A phenylalanine followed by a leucine on a glycine-containing loop is the most distinctive residue of this site on a PRC-barrel domain-containing protein from Bacteroidota. The site also takes in neighbouring strands and a charged helix. The binder is a nanobody.

Target sequence: MRNRKNELILSGSSINGTVVKTPRDEKIGNIKDTMIETSTGKIAYAVLEVDTGFLNLGSKYFAIPWQALSLDNHQDEVIILDVDKDKLENSPGFDKDNWPSGPQYEFINQVHTYYGFETEKPLI

Starting nanobody: EVQLVESGGGLVQPGRSLTLSCAASGFILGFAAAGWYRQAPGKQRELVAAILDSEIKYADSVKGRFTISRDNAKNSIYLQMNSLRPEDTALYYCAAYRIVTFEIYWGQGTQVTVSS

Co-folded model of the target and the binder:
Amino acid sequence: MRNRKNELILSGSSINGTVVKTPRDEKIGNIKDTMIETSTGKIAYAVLEVDTGFLNLGSKYFAIPWQALSLDNHQDEVIILDVDKDKLENSPGFDKDNWPSGPQYEFINQVHTYYGFETEKPLI
Amino acid sequence: EVQLVESGGGLVQPGRSLTLSCAASGFILGFAAAGWYRQAPGKQRELVAAILDSEIKYADSVKGRFTISRDNAKNSIYLQMNSLRPEDTALYYCAAYRIVTFEIYWGQGTQVTVSS
């Protein structure tokens, strides 16, 4: 089993499907996708998938700033999201038919501000 | 404090209509999965209808007769029950499932009785 703590570079395909947990080892969901800002090549946000297994209503998706995620030191292929679960529950989410579209500058800024990170820097 | 409060139950004749309401407080219902369950005496509680965002699910026994809807401004969900039958007689519960916290909340129930 490979220790992900030692990796400096991750493939985009290896991130997709990765389990996301709280620091208390509580599974929240899985990474569905990473959204890349084409002008910089930076990850604008990750998309967290939370299924509705109890009600079988498909999945709900949440936009998570990359800065809110870290690799787990003790579990291979686990990403840690250190956020209050009520804060995540109450954040803007979207379903499979209503993904954010267009330039998304306002959406990305709202997401970063919600989690307490610096907002988008001016583009050239 | 989380609360779910149902209303709108009663006695109705077969073939008539009834609307149930469920108002939530202490959380934003629009961000949770929410729905209606029912339990007849001596039977297990069963799903009637559920809603999350744009996704809606109905029990086969009520499809085409019942409609779930949500009003986010009132933090409420509704169940429009048309063409009621005696077998729809049950205690109807509002339920909400907060999908990140895995918390399930139940209302106290409202009785629907369909008989002549």

That phenylalanine is target F54, and the helix includes target K85, D86 and E89. Numbering is sequential along each chain, not an antibody scheme. All structures and outcomes here come from prediction rather than measurement. Each round makes swaps in the template, the best design so far, and residues belong to the binder unless marked as the target's.

Round 1. Do F31L and T101Y damage binding to the target?

Result: They don't; predicted binding improves. In CDR3, Y101 keeps threonine's contact with target K85, lies against target E89 and hydrogen-bonds to the backbone of target D86. In CDR1, L31 gives up a backbone hydrogen bond to target K60 and touches target E89 as well as N90. Tyrosine's reach and hydroxyl plausibly suit the helix, though this round cannot divide the credit. Both swaps enter the template.

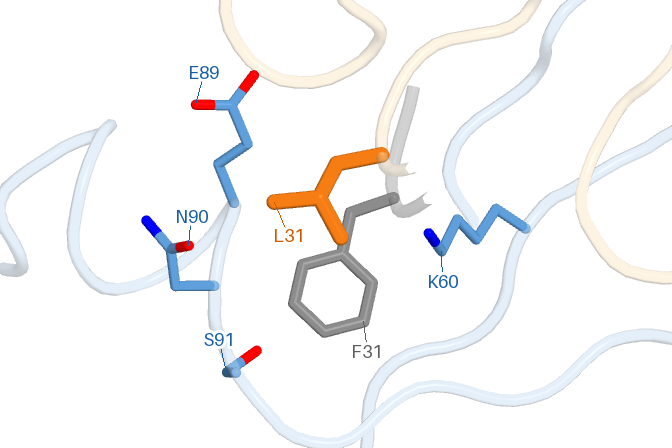
F31L beside target K60, E89 and N90, with the old side chain gray, the new one orange and target residues blue. Each close-up shows one of several predicted models, with close polar atoms joined by dashes; the discussion ignores those that don't recur across predictions.

Round 2. Would E55R with I104E be a gain or a loss for binding?

Result: A predicted gain. In CDR2, E55 pairs with target K96 but sits near the like charges of target D95 and D97. R55 instead forms a salt bridge with target D95 and hydrogen-bonds to the backbone of target L57 and S59. Position 104 touches target F54 either way, so the charge reversal seems the likelier cause. Both swaps are carried forward.

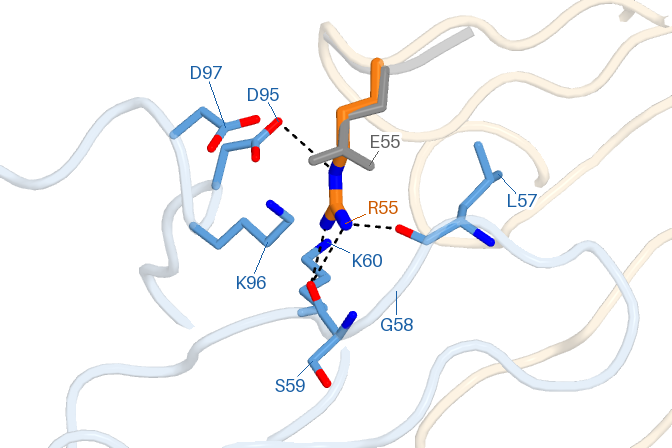
E55R among target L57, S59, D95, K96 and D97.

Round 3. How does A50I with Y101W rate: helps, hurts, or neutral?

Result: Neutral in the model. I50 meets target L55 and L57, as alanine does. W101 loses tyrosine's hydrogen bonds to target D86 but bonds to target E89, suggesting that either polar aromatic can serve along the helix. The template is unchanged.

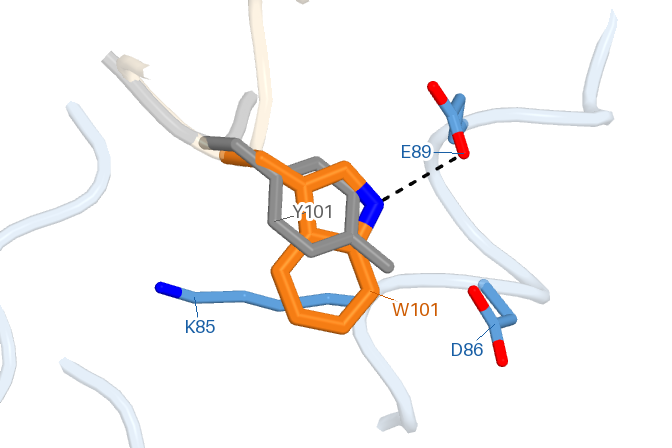
Y101W with target K85, D86 and E89.

Round 4. Do A34F and A50I make the binder stick better?

Result: No, predicted binding is far worse. The variant has no reliable pose from which to read contacts. Since A50I is tolerated in round 3, suspicion falls on A34F. A34 only grazes target L55, and a large ring there may disturb the nanobody's own fold. Neither swap is kept.

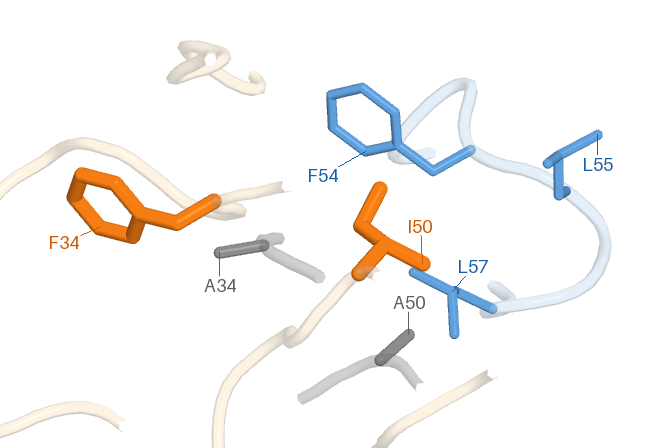
A50I and A34F near target F54, L55 and L57.

Round 5. Do S54R and E104R damage binding?

Result: They don't; predicted binding is stable. R54 gives up serine's hydrogen bond to target D95 and just brushes target N98. R104 rests on target F54 as glutamate does, so charge seems to matter little there. The template stands.

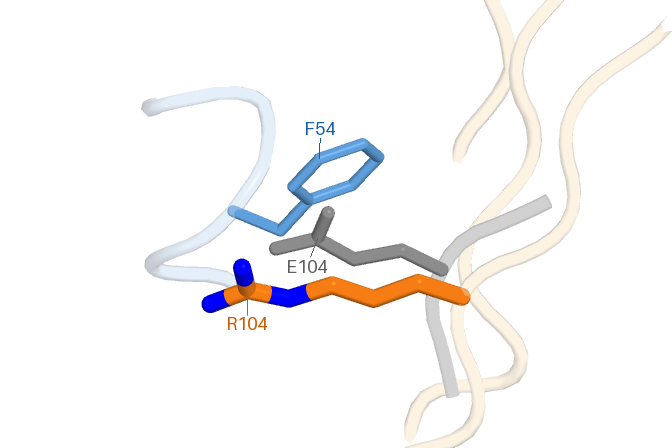
E104R beside target F54.

Round 6. Would I99V with Y101R be a gain or a loss?

Result: Neither, by prediction. The shorter V99 keeps target V50 and T52 but no longer reaches target K60. R101 forms a salt bridge with target D86 while R98 loses its own, which may amount to an even trade. Neither swap is adopted.

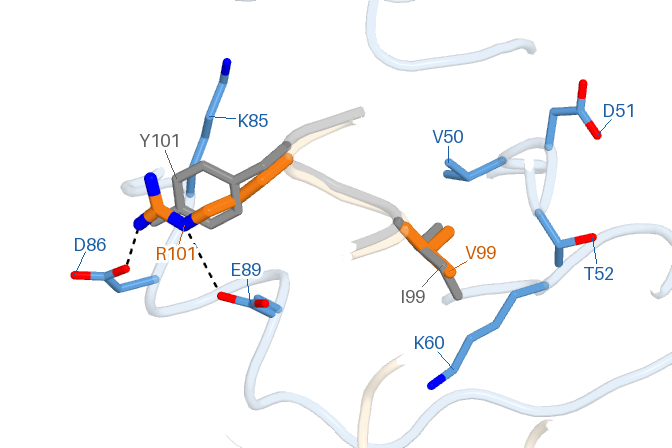
I99V and Y101R with target V50, T52, K60, D86 and E89.

Round 7. Does A34S help, hurt, or make no difference?

Result: It makes no real difference to computed binding. Serine, like alanine, scarcely reaches target L55, and a small side chain appears to be enough here. The template keeps A34.

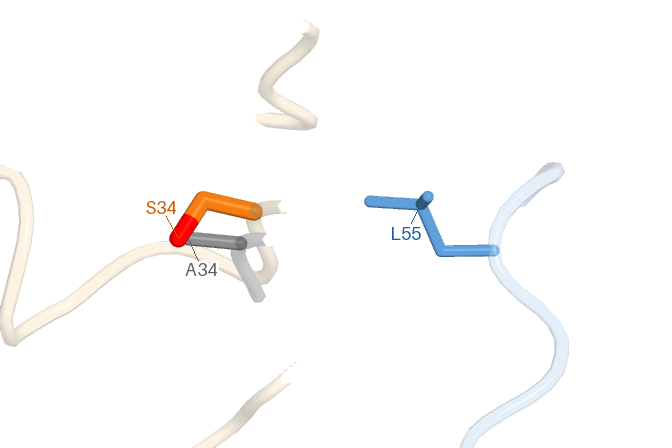
A34S near target L55.

Round 8. Does the binder hold on better with D53T and K57F?

Result: No, it is predicted to bind far worse, and it cannot be placed with confidence. D53T removes the charge that pairs with target K60, while K57F puts a greasy ring at the fringe of target N56 and L57. Either could be responsible, and both are dropped.

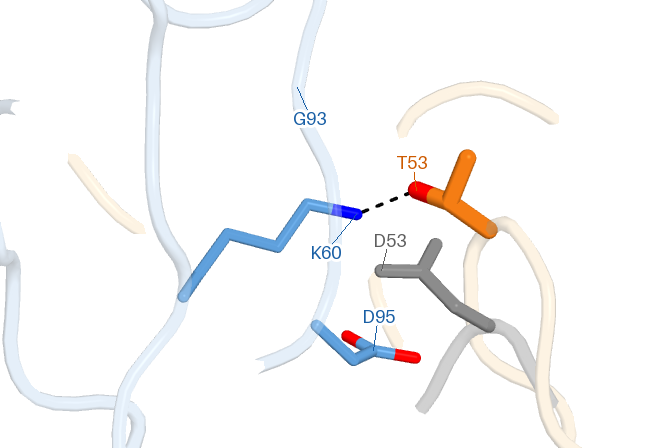
D53T with target K60, G93 and D95.

Round 9. Do Y97F and I99E harm binding?

Result: They do; predicted binding suffers. F97 covers target T52, G53 and F54 just as tyrosine does. E99 loses isoleucine's contact with target K60 and sets a charge against the nonpolar target V50, and the bridge from D53 to target K60 also goes. Burying a carboxylate is a likely cost, though the missing hydroxyl may contribute. The template stays.

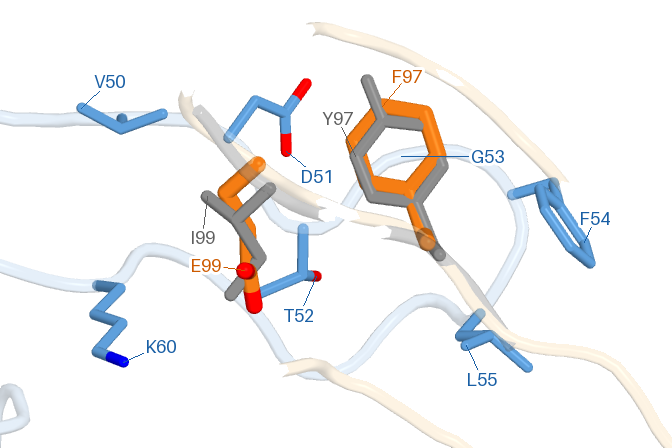
Y97F and I99E with target V50, T52, G53, F54 and K60.

Round 10. Is V100A with E104D a gain or a loss?

Result: Neither one, in the model. A100 retains target L88 and E89 but lets go of target F62 and K85, while D104 still touches target F54. R98 also loses its bridge to target D86. The contacts do not explain why this costs so little. Neither swap is retained.

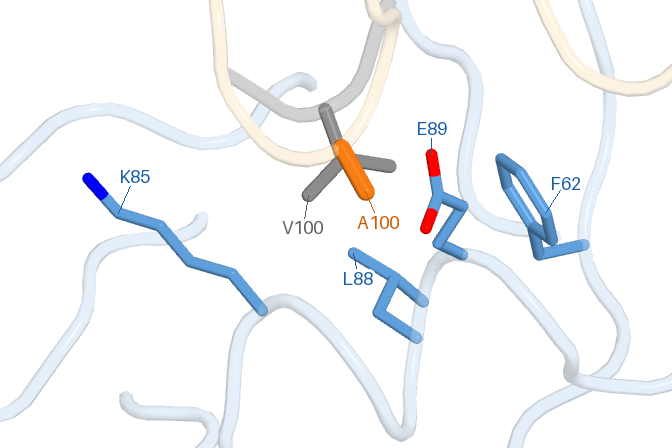
V100A among target F62, K85, L88 and E89.

Round 11. How do A33N and F102I rate: helpful, harmful, or neutral?

Result: Very harmful to predicted binding, with no dependable pose. In the template, A33 sits against target L55, and F102 against target I28 and V50. A larger, polar asparagine may fit poorly beside the leucine, or the branched isoleucine may reshape CDR3. Both are set aside.

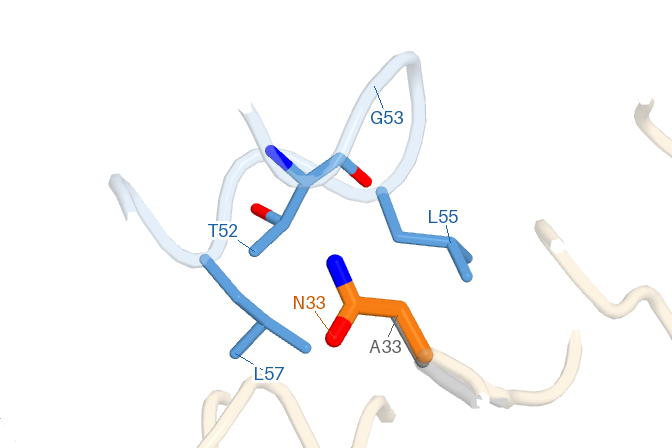
A33N, overlaid on the template's pose, with target T52, G53, L55 and L57.

Round 12. Do D53T and R98Y make the binder stick better?

Result: No, computed binding is far worse, and no trustworthy complex emerges. The swaps remove the charges behind salt bridges from D53 to target K60 and from R98 to target D86 and E89. D53T is shared with round 8, which makes it a suspect, but neither round isolates it. The template is unchanged.

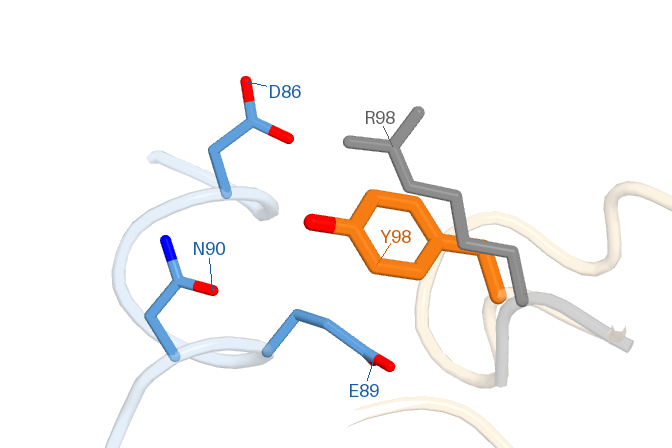
R98Y beside target D86, E89 and N90.

Round 13. Do S54P and R55K damage binding?

Result: They don't; modelled binding holds steady. P54 loses the hydrogen bond to target D95. K55 keeps a bond to the backbone of target L57, but not arginine's bond to target S59 or its bridge to target D95. The bridge from D53 to target K60 disappears too, so its loss alone is unlikely to explain rounds 8 and 12. The template stands.

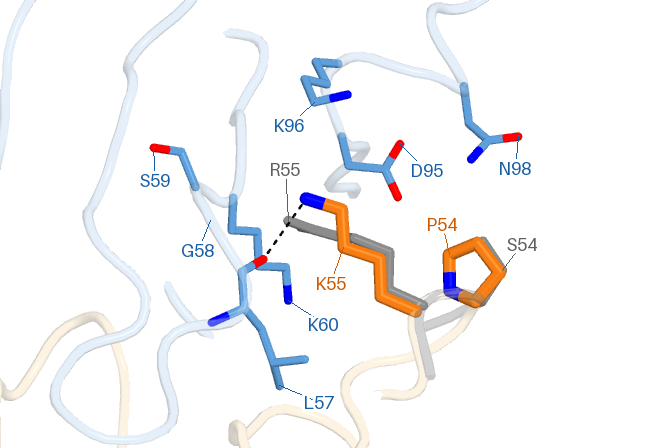
R55K and S54P with target L57, S59, K60, D95 and N98.

Round 14. Would A50W with V100W be a gain or a loss?

Result: A large predicted loss, leaving the pose uncertain. A50 lies against target L55 and L57, and V100 nestles among target F62, K85, L88 and E89. Earlier rounds tolerate isoleucine at 50 and alanine at 100, but tryptophan probably overfills one or both spaces. Neither is kept.

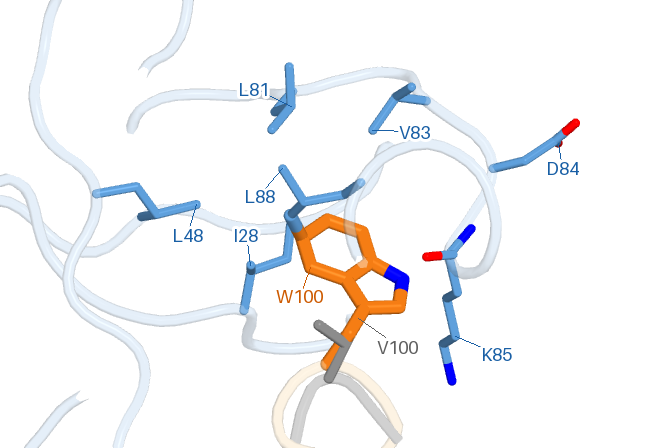
V100W with target I28, L48, K85 and L88.

Round 15. Does F102R help, hurt, or leave binding alone?

Result: It helps predicted binding. F102 makes nonpolar contact with target I28 and V50. R102 still leans on target I28, adds target K27 and forms a salt bridge with target D51. That pairing apparently outweighs the nearby positive charge of target K27. F102R joins the template.

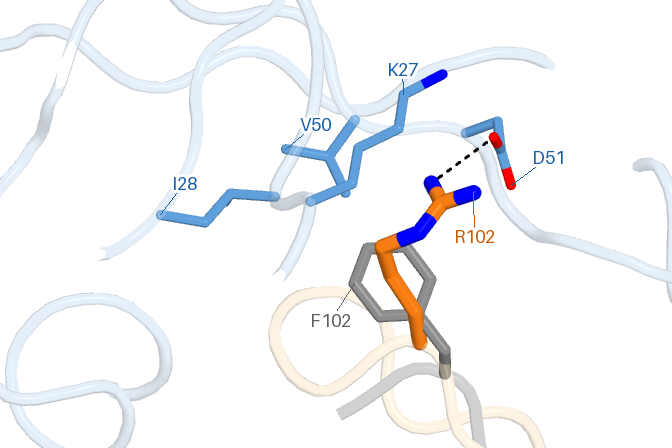
F102R among target K27, I28, V50 and D51.

Round 16. Do L31R and V100R tighten the binder's hold?

Result: No, binding is expected to be far worse. R31 keeps target N90 but loses target E89. R100 hydrogen-bonds to the backbone of target L88 but loses target K85, and R98 no longer bridges to target D86. A long, charged side chain probably sits badly against the nonpolar target F62 and L88, although L31R may share the blame. Both are dropped.

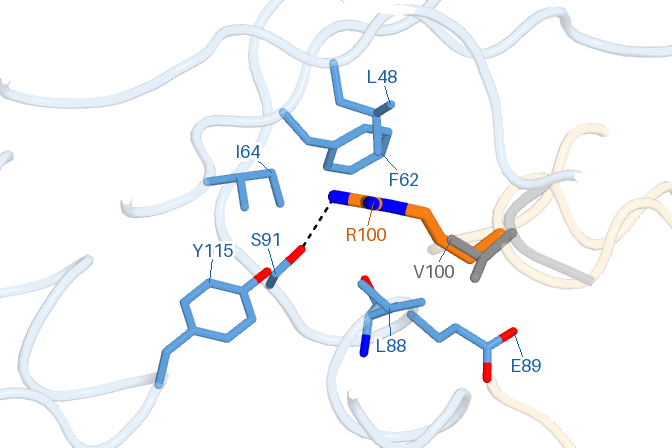
V100R with target F62, L88 and E89.

Round 17. Does Y101T damage binding?

Result: It does; predicted binding suffers. Threonine touches only target K85, losing tyrosine's contact with target E89 and its hydrogen bonds to target D86. Made alone, this swap supports the idea that a long side chain with a polar group suits the helix. Y101 stays.

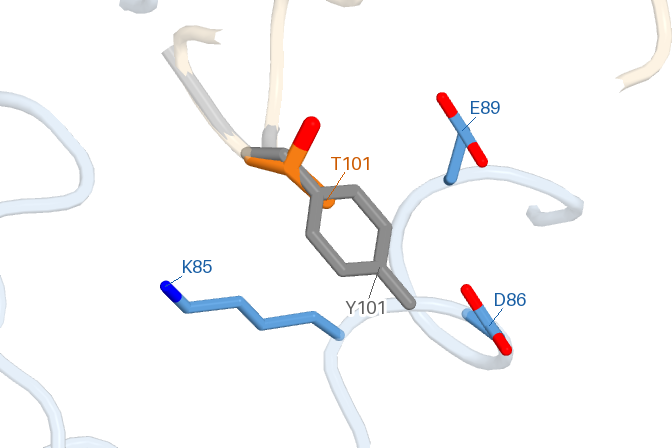
Y101T beside target K85, D86 and E89.

Round 18. Would G35W be a gain or a loss?

Result: A large loss, by prediction. G35 hardly meets target L55, whereas W35 presses on target F54 and L55. In exchange, A33 loses target L55, and framework Y37 loses its packing and hydrogen bond with target F54. Glycine seems to leave room that the target's loop needs. The swap is not kept.

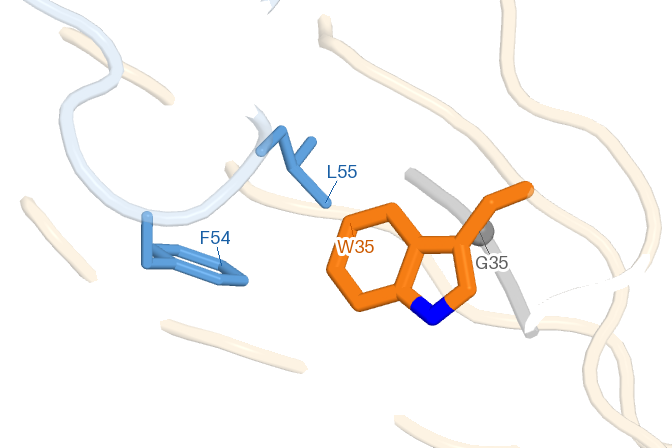
G35W against target F54 and L55.

The best design overall is the template from round 15, carrying F31L, E55R, T101Y, F102R and I104E. It ranks far above the start in predicted binding, and its interface is modelled with confidence.

Final nanobody: EVQLVESGGGLVQPGRSLTLSCAASGFILGLAAAGWYRQAPGKQRELVAAILDSRIKYADSVKGRFTISRDNAKNSIYLQMNSLRPEDTALYYCAAYRIVYREEYWGQGTQVTVSS

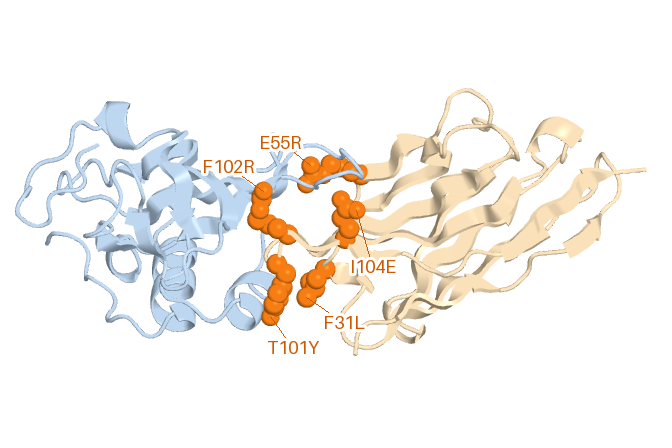
The final complex, with the target pale blue, the binder pale orange and side chains that differ from the start as orange spheres.

What does this target want from a binder? The predictions favor an open, largely nonpolar cradle for target F54, L55 and L57, lined by A33, Y37, A50, L52, Y97 and W106, with glycine leaving space at 35. In CDR3, they favor modest nonpolar residues at 99 and 100, facing target V50, F62 and L88. Position 101 does best with reach and a polar group: tyrosine beats threonine, while tryptophan and arginine hold level in paired swaps.

Around that core, the predictions favor positive side chains: R102 for target D51, R98 for target D86 and E89, and arginine or lysine at 55 for the backbone of target L57. Keeping D53 opposite target K60 looks prudent, whereas 54 and 104 are permissive. The clearest thing to avoid is bulk at 35. Paired swaps also caution against large rings at 34, 50 and 100, charge at 99 or 100, and a larger polar residue at 33.